Student: The target is a RING-type E3 ubiquitin transferase from Bacillales. Its site is mostly helical, with a long, largely hydrophobic stretch beside more polar helices and loops.

Target sequence: MCIPHNEIERQAYIMSEKIRKNSIYKPIRLDFINGKSTEFKNQALEDIGDGKDLPLVSQIILEDKEGTRFGIEPNEIGLRYAAGEITYKEYKQLQNKESKLFIGYVTALSSGFLLISWAALKLFFM

The starting design is a 64-residue minibinder with three helices: SPLVDFILEGYEAFSEMLYKAVLDPFLNGRISAKELQIYREIHRTQAEMLQEMIDEYREAKAHQ

In silico complex, binder last:
Amino acid sequence: MCIPHNEIERQAYIMSEKIRKNSIYKPIRLDFINGKSTEFKNQALEDIGDGKDLPLVSQIILEDKEGTRFGIEPNEIGLRYAAGEITYKEYKQLQNKESKLFIGYVTALSSGFLLISWAALKLFFM
Amino acid sequence: SPLVDFILEGYEAFSEMLYKAVLDPFLNGRISAKELQIYREIHRTQAEMLQEMIDEYREAKAHQ
């Protein structure tokens, strides 16, 4: 079974909606990795199209009671912070703790498969 | 070609496993959106390289 090309974008968008609905802070806007943004209107997200070209959400901008705006990432840790379950310090401490190791493993496995495939095509071509 | 079919089927299965291995860490906050995008670009490049290798194989076989 193939995972749809935009599944990660869909899951990030769904998480951003969970954050908006459960946030103790005022939701201001949604930022995407491509630099575009969409503002929350009447505490609901604007329509961003039919979803086939949904860009990856990079952060959600929230506003505290003092009017200070800040961004959080669309993940479970961001949801916990937005819901008031953890402090900002705890949010930052939990974020991205092991990211480099995971990327390294995934990249190495992909590269290994590519090399094996190349060798197989060369061997059977001769 | 049976060899090409086998490689493509294996690559799709392997890609699905890798995709799931990246999606869960992203949703749990263990990798950022920027890091995820870098991996996706690398994987896209790898897929293009594999397709080029297969195309070269098929072109060479067509000249037999």

How should I read the comparisons?

Tutor: All the structures and outcomes are computed predictions, untested by experiment. Each candidate is compared with the reference, meaning the best design so far.

Student: Is binding preserved, improved, or reduced following Y11F in the binder?

Tutor: Improved, in the prediction, so this becomes the reference. In helix 1, Y11 rests against target F113, whereas F11 meets target L114. Dropping the hydroxyl may suit that nonpolar surface. Other contacts shift too: binder M17, A21 and V22 reach target V106, F102 and I103, in place of binder Y39, P25 and E35.

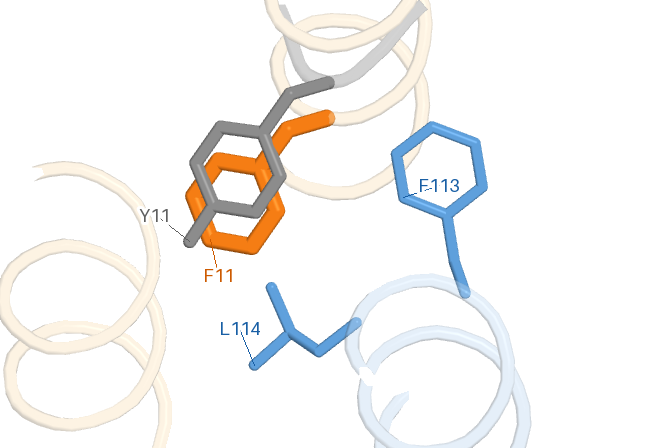
Y11F beside target F113 and L114, with the old side chain gray, the new one orange and target residues blue. The close-ups each come from a single predicted structure, whose polar contacts are dashed; the text counts only contacts that most of the models share.

Student: Suppose someone swaps in P25A. Is that an upgrade for binding?

Tutor: No, the model calls it a wash, and P25 stays. The proline in helix 2 has no steady partner in the reference. Alanine reaches target F102, but binder A21 lets go of the same ring, so gains and losses may cancel.

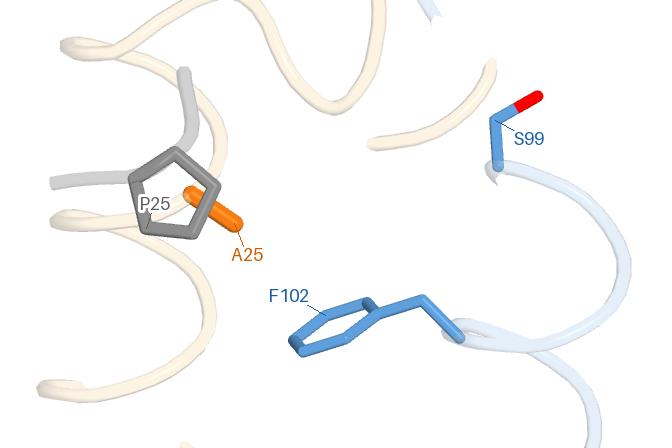
P25A with target S99 and F102.

Student: What happens to affinity when S15L is introduced?

Tutor: Predicted affinity falls sharply. S15 in helix 1 has no consistent target contact, yet with leucine the binder cannot be placed confidently. The position may need a small or polar residue, though the contacts don't show why.

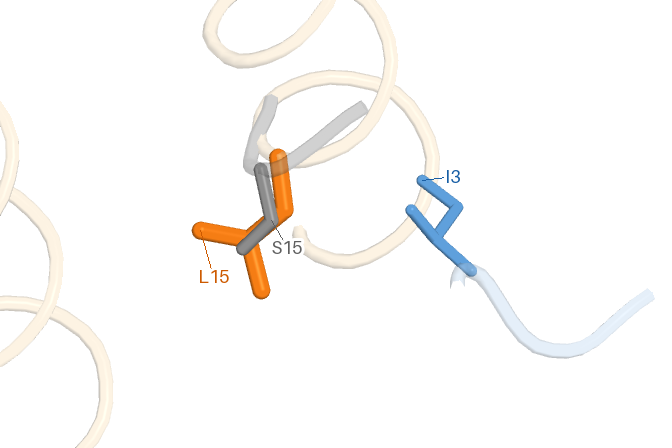
S15L with target I3.

Student: What consequence does R30Y have for binding?

Tutor: Essentially none is predicted, so R30 stays. In helix 2, arginine only grazes target N96. Tyrosine lies against target I77, K97 and E98, but binder G29 loses its backbone hydrogen bond to target N96, perhaps offsetting the added packing.

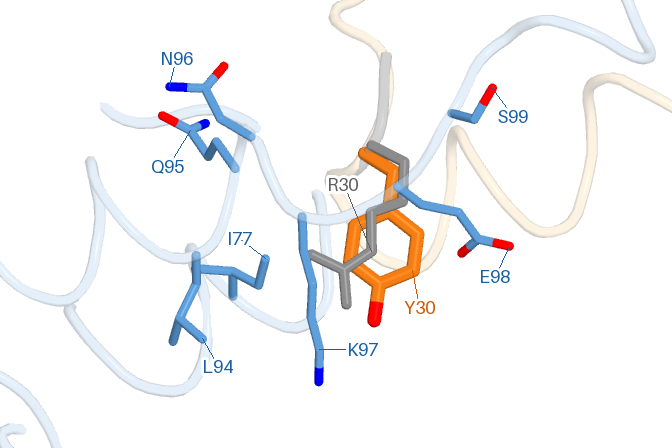
R30Y with target residues including I77, N96, K97 and E98.

Student: Tell me plainly whether E35D helps or harms binding.

Tutor: It helps, by the model, and is carried forward. E35 in helix 3 forms a salt bridge with target K100. The shorter aspartate instead hydrogen-bonds to target S99 and nestles against S99 and F102, which may make a closer fit. Binder Y19 also gains a hydrogen bond to the backbone of target I8, and binder F11 moves from target L114 to F113.

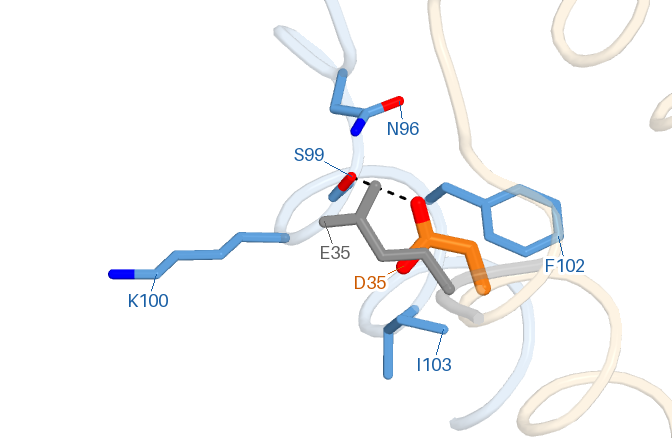
E35D with target N96, S99, K100, F102 and I103.

Student: Is binding preserved, improved, or reduced following I31L?

Tutor: Reduced, in the prediction. Both side chains touch target E98 and F102 from a binder loop, and distant binder K61 loses a hydrogen bond to the backbone of target M126. Isoleucine's branching may suit the loop better, but the local contacts don't explain the drop.

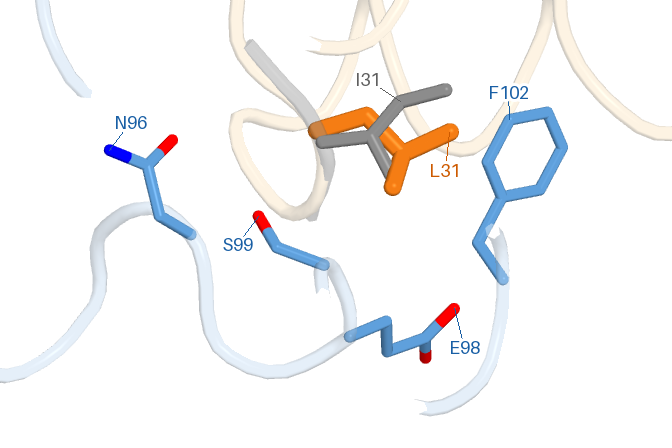
I31L with target N96, E98, S99 and F102.

Student: Would swapping in R30E be an upgrade?

Tutor: No, a predicted downgrade. In the current reference, R30 has a salt bridge with target E98 and backbone hydrogen bonds with target K97 and E98. Glutamate loses the bridge and the K97 bond, and placing one negative charge beside another probably adds to the cost.

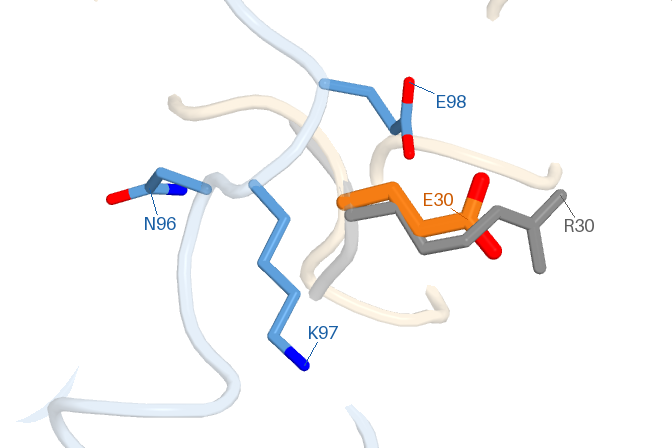
R30E with target N96, K97 and E98.

Student: What happens to affinity with I42S?

Tutor: Computed affinity falls steeply. I42 in helix 3 presses against target V106, while serine only brushes target T107. A small polar group probably leaves that hydrophobic patch uncovered. Binder R30 and I31 also lose their packing against target E98.

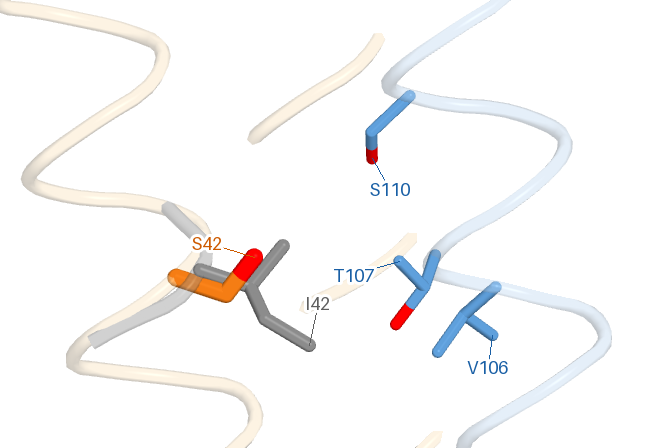
I42S with target V106, T107 and S110.

Student: What consequence does R30Y have on the present reference?

Tutor: Modelled binding becomes weaker. Tyrosine only skims the target around I77 and E98, giving up arginine's salt bridge and backbone hydrogen bonds. When this swap is neutral, before E35D, arginine hardly engages the target. It apparently has more to lose now, so a swap's effect can depend on its background.

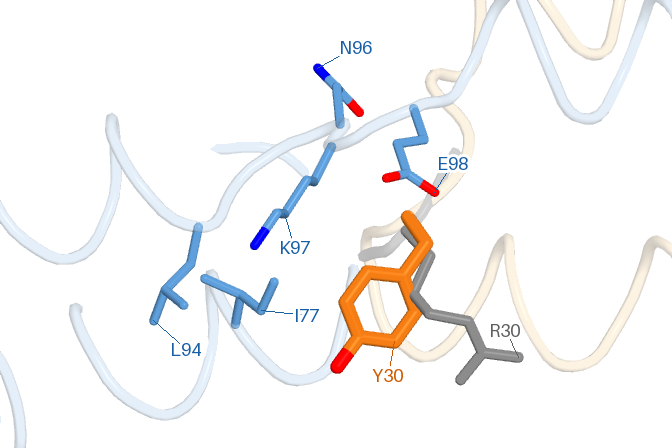
R30Y with target I77, L94, N96, K97 and E98.

Student: Plainly, does F11V help or harm?

Tutor: It harms predicted binding badly. F11 lies against target F113, and with valine the model finds no reliable arrangement of the complex. A short, branched side chain seems a poor substitute for the ring.

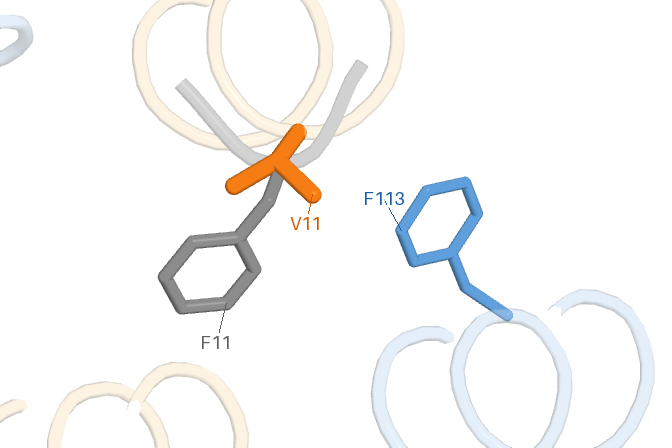
F11V with target F113.

Student: How is the thermodynamic favourability of binding affected by Q37E?

Tutor: It is predicted to be about the same, and Q37 stays. Glutamine in helix 3 leans on target I33, while glutamate scarcely reaches it, suggesting that this contact contributes little.

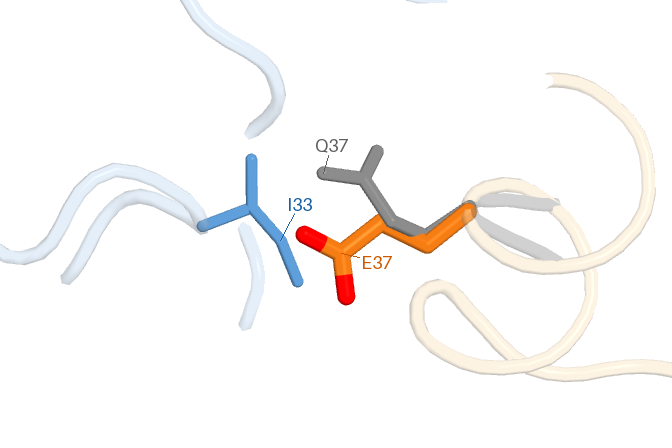
Q37E with target I33.

Student: Is binding preserved, improved, or reduced following L36V?

Tutor: Improved, as modelled, making this the new reference. Valine in helix 3 keeps both of leucine's partners, target I8 and L56. Binder V22 now reaches I8 too, although some contacts go, including binder Y39 with target V106. The smaller side chain may let the binder settle more closely around target I8.

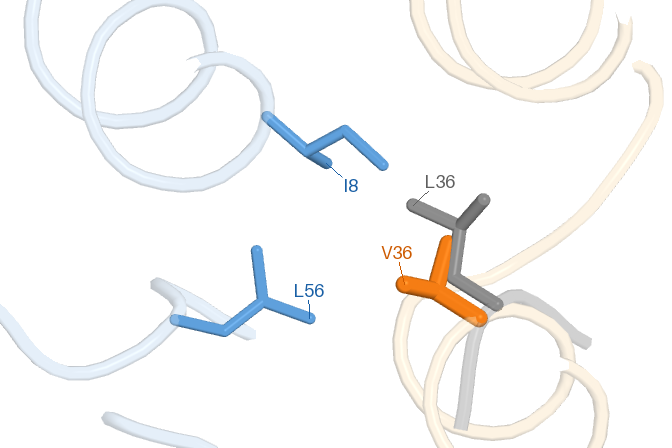
L36V with target I8 and L56.

Student: Suppose Q46T goes in. Is that an upgrade?

Tutor: No, more of a wash in the prediction, so Q46 remains. Both residues sit against target S110 and L114 from helix 3, but only glutamine hydrogen-bonds to S110. That bond appears dispensable.

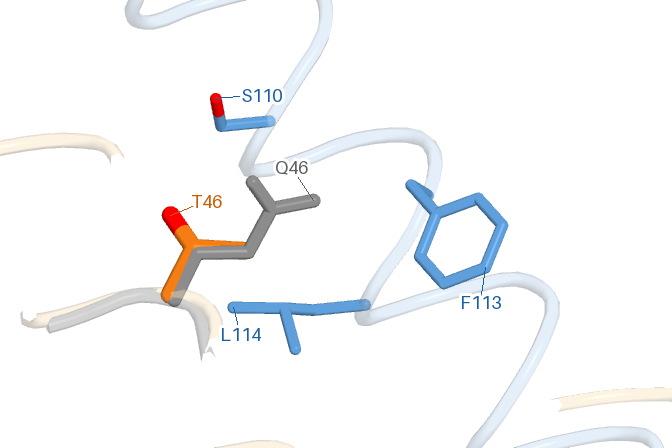
Q46T with target S110, F113 and L114.

Student: What happens to affinity when F26N is introduced?

Tutor: Predicted affinity rises, and the swap joins the reference. F26 in helix 2 contacts target I8, A12 and L56, whereas asparagine has no lasting partner. Its neighbours rearrange: binder L23 and L27 leave target Q11 for E7 and F102 respectively, and binder G29 gains a backbone hydrogen bond with target E76. Removing the bulky ring may let this segment seat better.

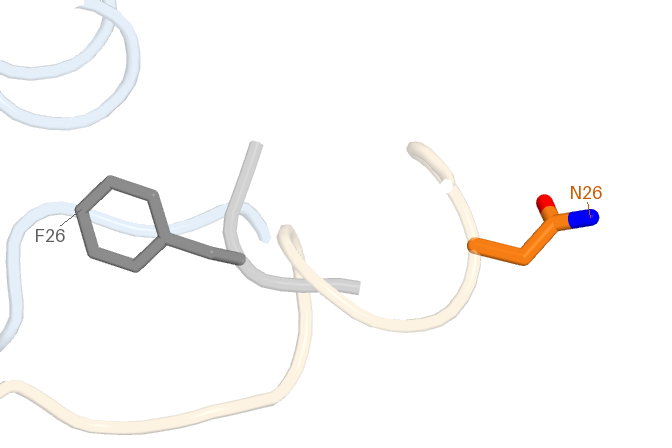
F26N, with the old binder laid onto the new pose and no target residue near enough to draw.

Student: What consequence does A21V have for binding?

Tutor: Little or none is expected, and A21 stays. Alanine in helix 1 has no stable target contact, and valine only just reaches target Y105, probably too lightly to matter.

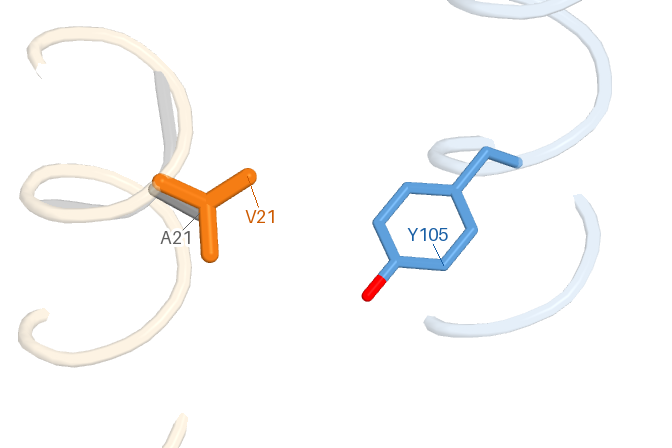
A21V with target Y105.

Student: Tell me whether F11V helps or harms on this reference.

Tutor: It again harms modelled binding severely. Valine still touches target F113, as phenylalanine does, but binder M53 loses target S117 and L121. The ring may therefore also support the packing of helix 3 against the target.

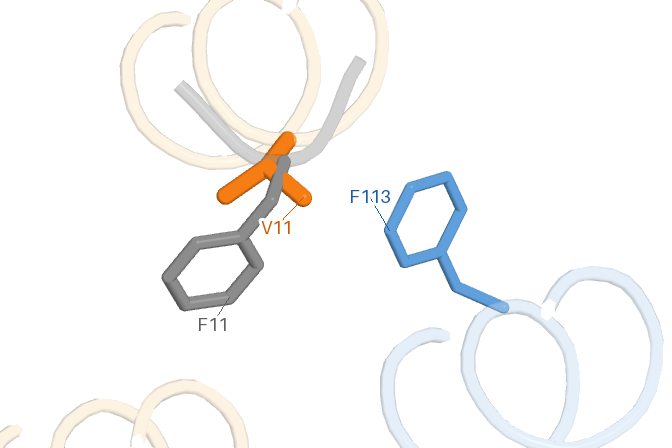
F11V beside target F113.

Student: How is the favourability of binding affected by F11H?

Tutor: It is essentially unaffected in the model, so F11 stays. Histidine keeps the contact with target F113, while binder K61 gains a hydrogen bond to the backbone of target F125. Since histidine is tolerated and valine is not, a flat ring seems to matter more than hydrophobicity alone. Tyrosine's ring may be hampered by the extra reach of its hydroxyl.

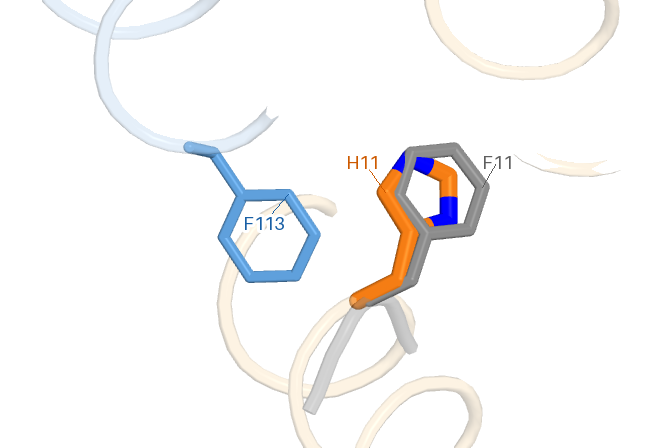
F11H with target F113.

Student: Is binding preserved, improved, or reduced following I38L?

Tutor: Preserved, by prediction, and I38 is kept. Either side chain in helix 3 rests on target I103, so branching appears unimportant here.

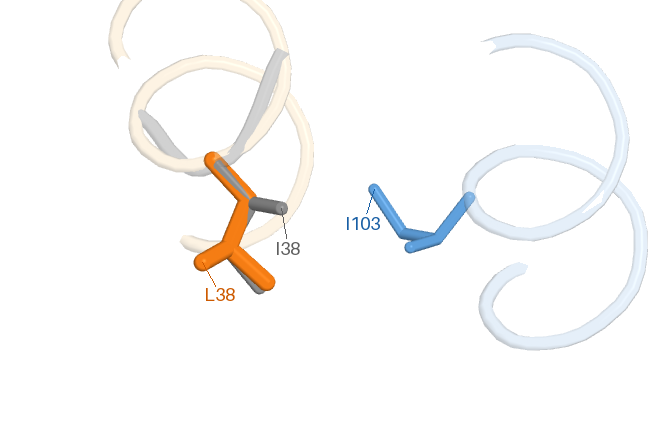
I38L with target I103.

Student: Which design ranks best overall?

Tutor: The one carrying Y11F, F26N, E35D and L36V. Its predicted binding is far better than the starting design's, and its interface is modelled with confidence.

Its sequence is: SPLVDFILEGFEAFSEMLYKAVLDPNLNGRISAKDVQIYREIHRTQAEMLQEMIDEYREAKAHQ

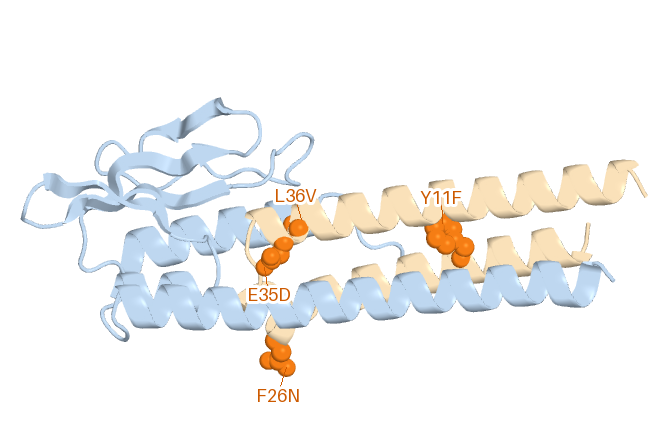
The whole final complex, with the target pale blue, the binder pale orange and the side chains that differ from the start as orange spheres.

Student: So what does this target want from a binder?

Tutor: The predictions favour nonpolar cover along the target's helical stretch from F102 to F125. The clearest needs are a ring at binder position 11, phenylalanine or histidine, against target F113, and a hydrophobic residue such as isoleucine at 42 against target V106. Binder L3, I7, F14, M49, L50, M53 and Y57 extend that cover, though no swap tests them.

At the polar end, they favour binder R30 paired with target E98, D35 hydrogen-bonded to target S99, and I31 against target F102. Near target I8 and L56, less bulk does better, with valine at binder position 36 and asparagine at 26. Binder positions 21, 25, 37, 38 and 46 tolerate the alternatives tried without clear gain.

The predictions argue most strongly against valine at binder position 11, leucine at 15 and serine at 42. They also disfavour leucine at 31, and glutamate or tyrosine at 30 once arginine has its salt bridge.